The target is a DUF1858 domain-containing protein from Candidatus Peregrinibacteria.

Target sequence: MHSVTSKPIQRNMRVIDVIALVPGAESLFLEYGLHCVRCSLNTVETLEEGCLGHGMNEEDIDDLIGDLNELFFCQPKRPEKITVTKAGAEALAHVLQKEEDVQQNFVMTFDGRGSFCLECGEEKSVEGHVFFHPDVPNMCIVVDDRILRRIGGAVIDVREGRFTLDIPGDEKCCEEKECTCE

Starting nanobody, numbered sequentially along the chain: QVQLQESGGGLVQAGGSLRLSCTTSGLTSSIAILSWFRQAPGEEREFVGAIEQSNGSTDYADSVKGRFTISRDNAKNTFYLQMNSLKTEDTAVYYCAALLLGRIRFDRDSLYWGQGTQVTVSS

Predicted structure:
């Protein structure tokens, strides 16, 4: 099943990873009395742990999970693909040079800071959609359905000595303006 | 863990030249991209240029194109920033930074930084 018919947001997920997947999750957390979820104290905490730490009972936790899943499915529709530029793909292919006889992929996953990163993965070991630049066919990026719903239409490039992920329609508060969590 | 150490900074007259070095150790073979940044007092860090380790390809900020050149000596695990036709506006602390193979973040935390070296260009 390639559709998101299950509950993509579950109580054992880290709070910070839920923030990455679900635009508006922070506002919803505030409605439930959960504050400052981007600060360092929440980098490893699960939804369940955070909720229990704030005195929520099991029914309140279930209500929050239900609301988060509703919010996830209410996200604006996005293209069902991502793009990697030729320059980005060539630079990423260097990172994969470790085993020349075995094609390796990057897998889009959570960075633990409220966004996403690429990790080297084993070929065919991860379910998801496969993307590549046609001029660099040996470097592939795998993106699962949940993440693709959040980042669809994104462009991966290399600029100024680092890789970038440009998600259309997102505000880049911390990159373009200083954002602090007090 | 990779370690980066800049050297070669100092005081130089406008129109002069200076060569900075970035000596790398630790996970040196894992460096994918080596970059130079600079920061003037009261300003944010500004990209200067980068070199891709695998193919030697370079990229530069518009403000330094034609004046600055990045090179490397793999036998010495050292990267260089050759700065020519220096201007007072080039006064800054210069940093080298490395992007390693493996996990790719899309923010500035994906870079490993040296401690910086001061370059002062006097008129």
């Amino acid at each position: 099943m390639h559709s998101v018919t299950s509950k993509p947001i579950q109580r054992n997920m880290r709070v910070i990873d839920v923030i990455a997947l679900v635009p508006g999750a922070e506002s919803l957390f505030l409605e439930y009395g959960l504050h400052c979820v981007r600060c360092s104290l929440n980098t490893v905490e699960t939804l369940e742990e955070g909720c229990l730490g704030h005195g929520m009972n099991e029914e309140d936790i279930d209500d929050l999970i239900g609301d988060l899943n509703e919010l996830f499915f209410c996200q604006p529709k996005r293209p069902e693909k991502i793009t990697v530029t030729k320059a980005g793909a060539e630079a990423l292919a260097h990172v994969l040079q470790k085993e020349e006889d075995v094609q390796q992929n990057f897998v889009m996953t959570f960075d633990g800071r409220g966004s996403f990163c690429l990790e080297c993965g084993e070929e065919k070991s991860v379910e998801g959609h496969v993307f590549f630049h046609p001029d660099v066919p040996n470097m592939c990026i795998v993106v699962d359905d949940r993440i693709l719903r959040r980042i669809g239409g994104a462009v991966i490039d290399v600029r100024e000595g680092r890789f970038t992920l440009d998600i259309p329609g997102d505000e880049k508060c911390c990159e373009e303006k200083e954002c602090t969590c007090e | 863990q990779v370690q980066l150490q800049e050297s070669g900074g100092g005081l130089v007259q406008a129109g002069g030249s200076l060569r900075l070095s970035c000596t790398t150790s630790g996970l040196t073979s894992s460096i994918a991209i080596l970059s130079w940044f600079r920061q003037a007092p009261g300003e944010e860090r500004e990209f200067v240029g980068a070199i891709e380790q695998s193919n030697g390809s370079t990229d530069y900020a518009d403000s330094v194109k034609g004046r600055f050149t990045i090179s490397r000596d793999n036998a010495k695990n050292t990267f260089y920033l050759q700065m020519n036709s220096l201007k007072t506006e080039d006064t800054a602390v210069y940093y080298c930074a490395a992007l390693l193979l493996g996990r790719i973040r899309f923010d500035r935390d994906s870079l490993y930084w040296g401690q910086g070296t001061q370059v002062t260009v006097s008129s």

All structures and outcomes described here are computed predictions, and none has been tested experimentally.

The first design makes the edit E52I in the binder's CDR2, where the glutamate only grazes target A91 and H94. Predicted affinity is much higher, and this design becomes the reference, the basis for further edits and comparisons. The isoleucine sits just as lightly, and binder S54 stops packing on target H94, so the gain may come from removing a charge beside a largely nonpolar helix face.

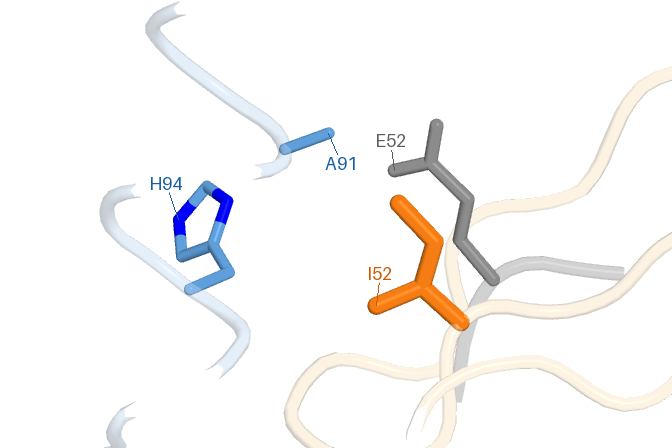
E52I beside target A91 and H94, with the old side chain gray, the new one orange and target residues blue. These views use one predicted model apiece and draw its polar contacts as dashes; a bond that most other predictions lack is treated as absent in the text.

A32W/F106S changes CDR1 A32, which touches target V95, and CDR3 F106, which nestles among target M108, F116, C117, L118 and F163 to L165. The modelled interface deteriorates sharply, leaving no reliable pose. Losing a buried aromatic ring is a plausible cause, but the bulky tryptophan could also contribute.

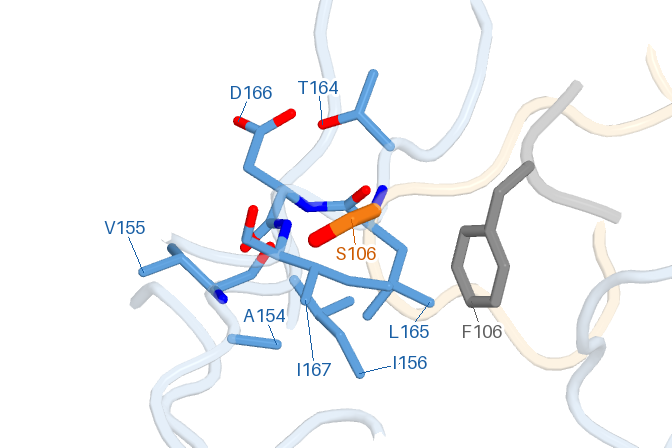
F106S laid onto the reference pose, with target I156, T164 and L165.

R103Y/R105Y replaces two CDR3 arginines. Binder R103 lies against target C117 and forms a salt bridge with target E119, while binder R105 rests against the similarly charged target R113. The pair is predicted to be strongly deleterious. The binder cannot be placed with confidence, perhaps because the salt bridge is gone.

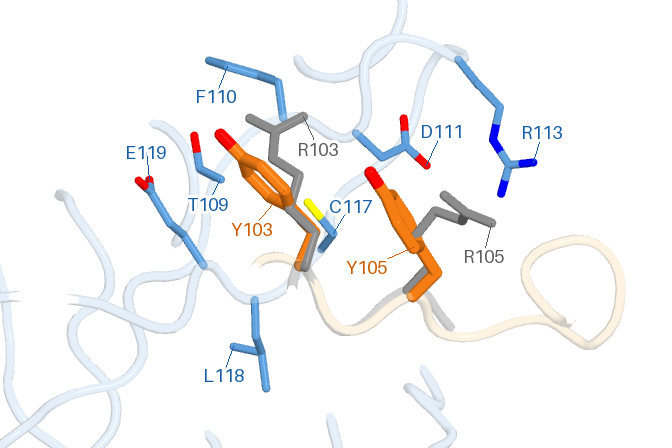
R103Y/R105Y near target R113, C117 and E119.

In S35N/S54H, the CDR1 serine lightly touches target E160 and G161, and the CDR2 serine contacts target Q97 and hydrogen-bonds to the target H94 backbone. The modelled interaction gets weaker. Binder N35 gains a hydrogen bond to the target G161 backbone, but H54 lacks the serine's bond. Binder I33 also leaves target G161, and binder F106 loses its backbone bond to target R162, suggesting that larger side chains disturb the fit.

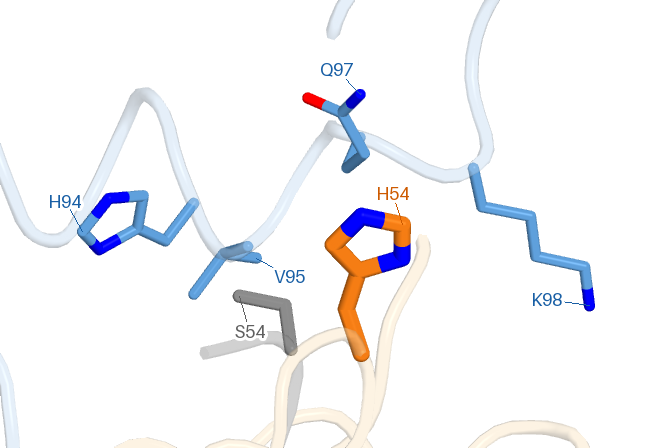
S54H beside target H94, V95 and Q97.

R103K/L111T alters the binder's partner for target E119 along with a CDR3 leucine that skims target G161 and R162. Predicted affinity is far lower, and no dependable pose emerges. Lysine keeps the charge, so arginine's reach and hydrogen bonding may matter, although the threonine could equally be responsible.

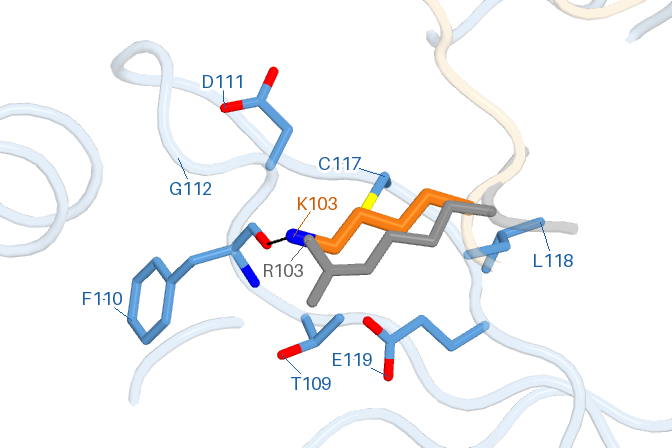
R103K with target F110, C117 and E119.

A32W/I104T pairs the CDR1 edit facing target V95 with one at CDR3 I104, which contacts target L92 and F163 and bonds backbone to backbone with target L118. The modelled interaction gets much weaker, without a trustworthy pose. A polar threonine probably suits this hydrophobic site poorly, but A32W is common to this design and A32W/F106S and might explain both.

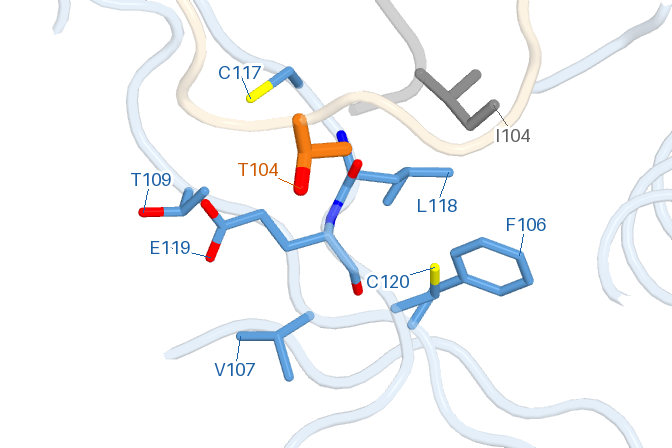
I104T laid onto the reference pose, near target F106, C117 and L118.

L111W enlarges the binder leucine at the edge of target G161 and R162. This edit is predicted to be highly deleterious. The tryptophan hydrogen-bonds to the target G161 backbone, and binder G102 gains backbone bonds to target V95 and C120, yet binder I33, S54 and R103 lose contacts. The large ring seems to force a less favorable arrangement.

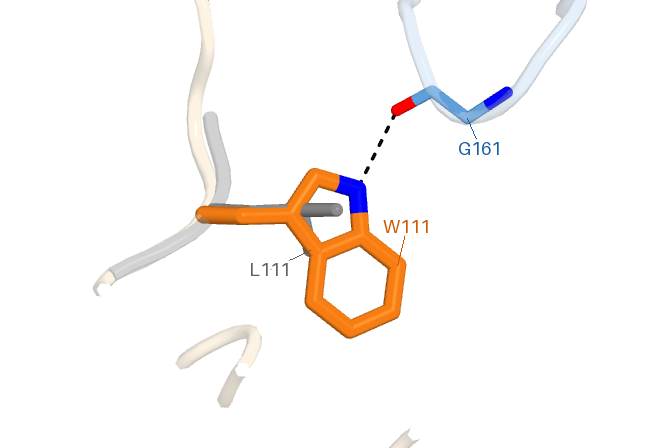
L111W at target G161, with the old binder laid onto the new pose.

R105K keeps the positive charge of the CDR3 residue lying against target R113. Predicted affinity is about the same, and the edit is not kept. The lysine moves away to brush target C117 and F163, so reduced repulsion may offset lost packing.

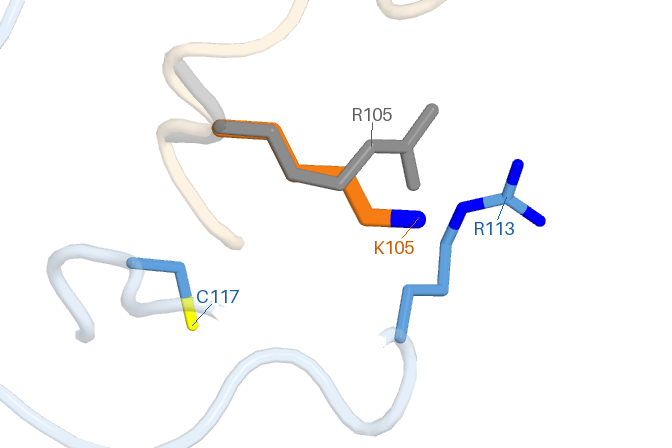
R105K near target R113 and C117.

D107L removes a CDR3 negative charge close to target D111. The edit is predicted to be neutral, and the reference stands. Leucine settles against target S115, and the original repulsion apparently costs little.

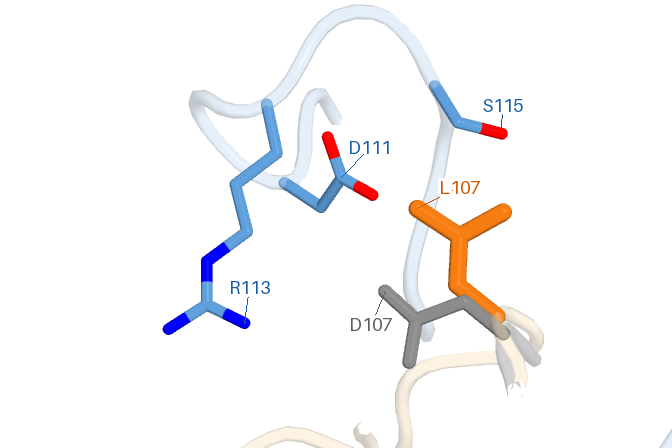
D107L with target D111, R113 and S115.

S54A trims the CDR2 serine that touches target Q97 and bonds to the target H94 backbone. The modelled interaction is essentially unchanged, so the serine stays. Alanine packs against target H94 instead, suggesting that the hydrogen bond is dispensable.

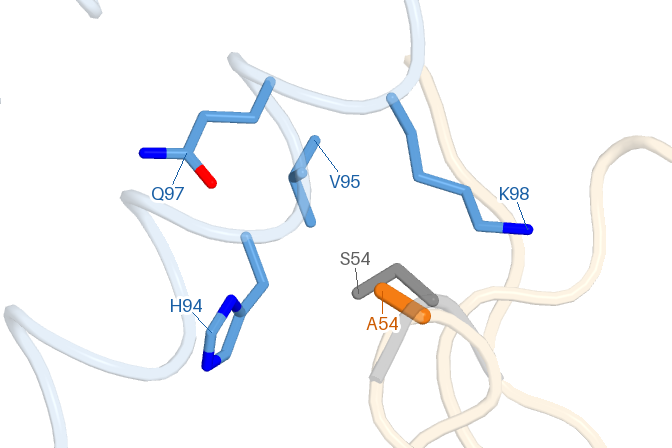
S54A beside target H94, V95 and Q97.

I104V shortens the binder side chain that meets target L92 and F163. Predicted affinity is lower. Valine retains those contacts and the backbone bond, and also touches target L118, so the contacts offer no clear explanation. It may simply fill the space less well.

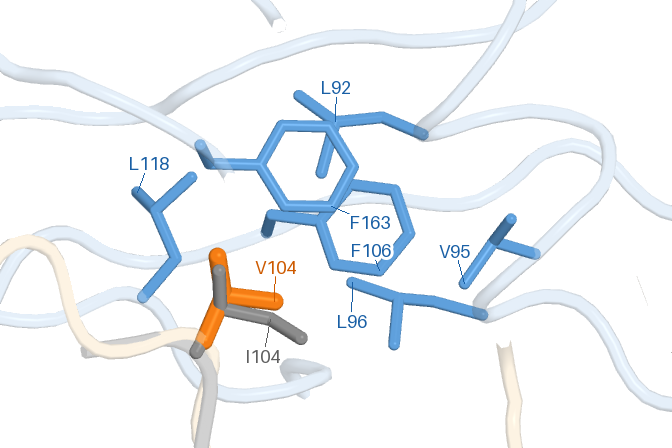
I104V among target L92, F106, L118 and F163.

R108P replaces a CDR3 arginine that sits near the positive charge of target R162. The modelled interface improves, making E52I/R108P the reference. Proline packs against target R162, and binder R103 gains contact with target D111. Relief of repulsion is the likely reason, possibly helped by a stiffer loop.

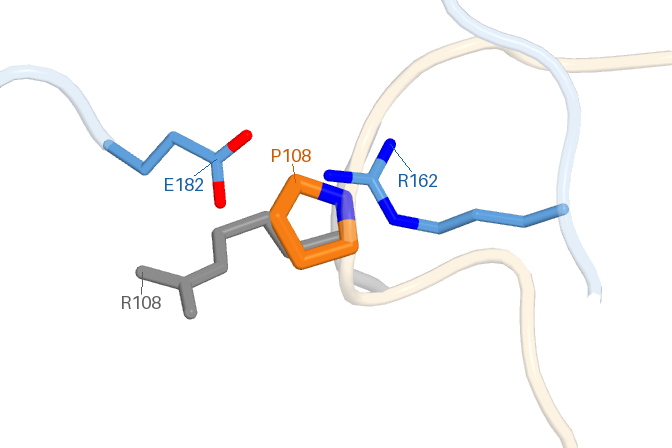
R108P with target R162 and E182.

S54G/P108D removes the binder serine bonded to target H94 and exchanges the proline resting on target R162. Predicted affinity holds roughly level, and neither edit is carried forward. Glycine scarcely reaches target H94, aspartate forms a salt bridge with target R162, and binder F106 loses its backbone bond to that arginine. Avoiding positive charge may matter more than proline itself, though the edits could mask each other.

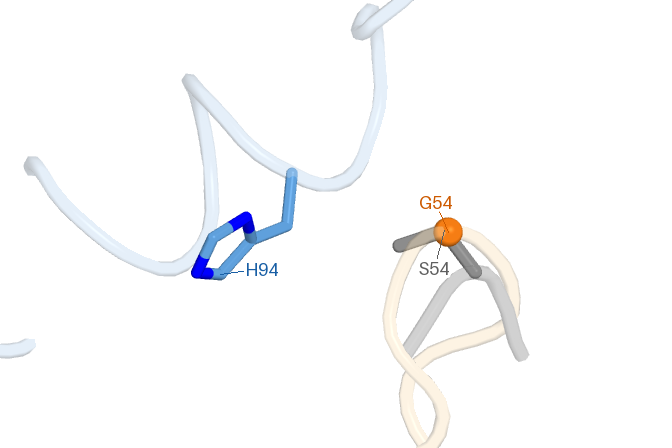
S54G beside target H94.

S35R puts a long, charged side chain in place of the CDR1 serine just within reach of target E160 and G161. The modelled interface deteriorates severely, and the pose becomes uncertain. Despite the nearby glutamate, there is probably too little room, which would also fit S35N/S54H.

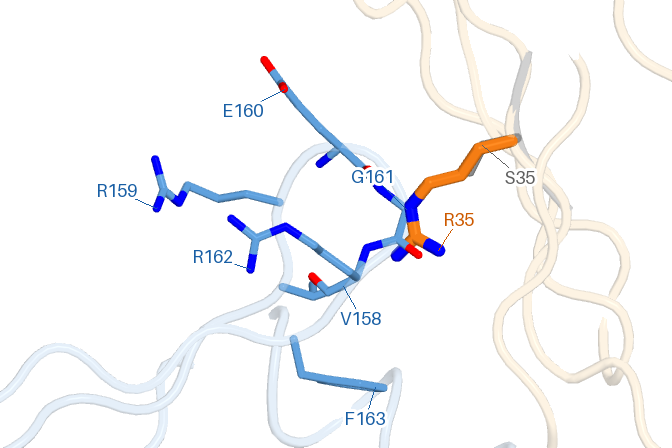
S35R laid onto the reference pose, near target E160, G161 and R162.

I52A cuts back the CDR2 isoleucine, which in this reference packs against target A91. Predicted affinity is much lower. Alanine makes no stable contact, and binder I33, R105 and F106 lose interactions while binder F37 and D107 find new ones around target R162. Since alanine is also uncharged, the benefit of E52I probably depends on hydrophobic bulk and not on charge removal alone.

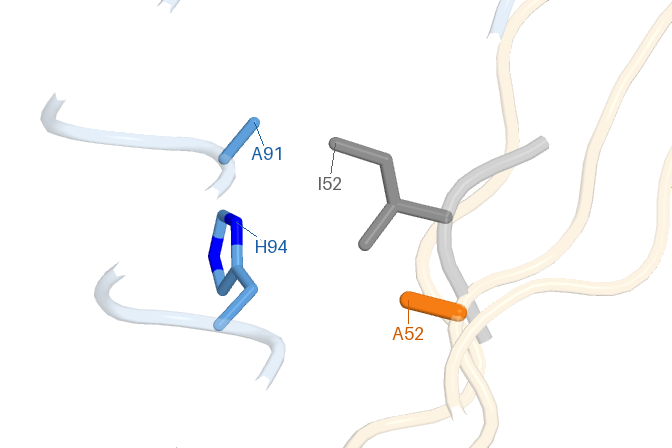
I52A beside target A91 and H94.

S54A/L111Q changes the CDR2 serine bonded to the target H94 backbone and the CDR3 leucine now resting on target R162. The modelled interaction gets stronger, and both edits are kept. Alanine grazes target H94, V95 and Q97, while glutamine stays against target R162 and hydrogen-bonds to the backbone of target E160 and G161. S54A alone is neutral on an earlier reference, which points toward these new bonds, but L111Q is not tested by itself.

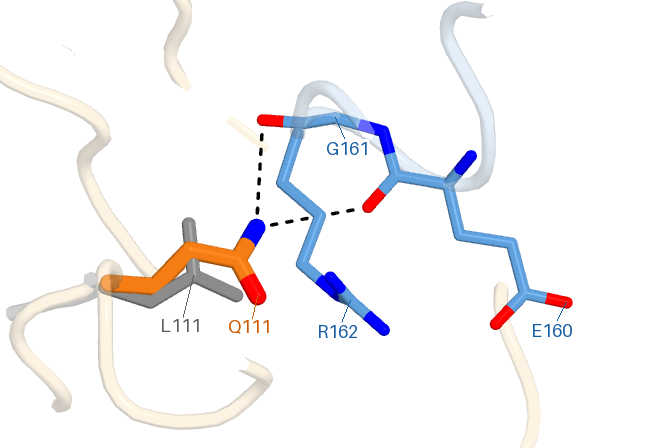
L111Q with target E160, G161 and R162.

The best design overall is E52I/S54A/R108P/L111Q, with a confidently modelled interface and much higher predicted affinity than the starting nanobody.

Its sequence: QVQLQESGGGLVQAGGSLRLSCTTSGLTSSIAILSWFRQAPGEEREFVGAIIQANGSTDYADSVKGRFTISRDNAKNTFYLQMNSLKTEDTAVYYCAALLLGRIRFDPDSQYWGQGTQVTVSS

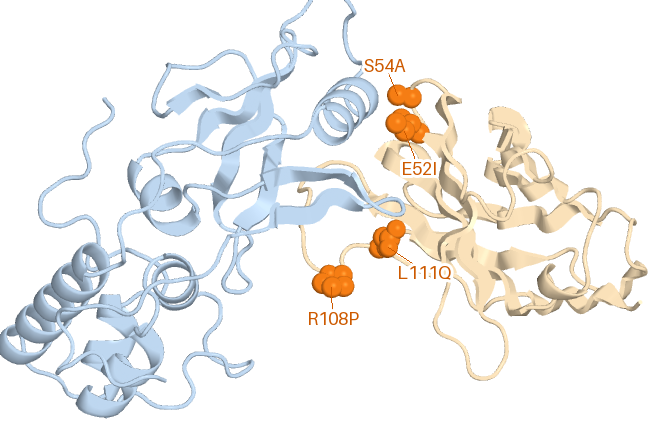
The whole complex, with the target pale blue, the binder pale orange and side chains that differ from the start as orange spheres.

For this target, the predictions favor a CDR3 that lays hydrophobic side chains on the strands around target L118 and F163. Binder I104 does better than valine there, binder F106 is extensively packed, and binder R103 adds a salt bridge to target E119. The phenylalanine and arginine look worth preserving, although each is replaced only alongside another edit.

Around that core, the predictions favor a substantial hydrophobic residue at binder position 52, facing target A91, H94 and V95. Near the target's E160 to R162 turn, they favor a small residue at binder position 35, proline or possibly aspartate at 108, and probably glutamine at 111 to bond with the backbone. Binder positions 54, 105 and 107 tolerate alanine, lysine and leucine, respectively. The predictions argue against glutamate or alanine at 52, arginine at 35 or 108, and tryptophan at 111, while tryptophan at 32 remains suspect.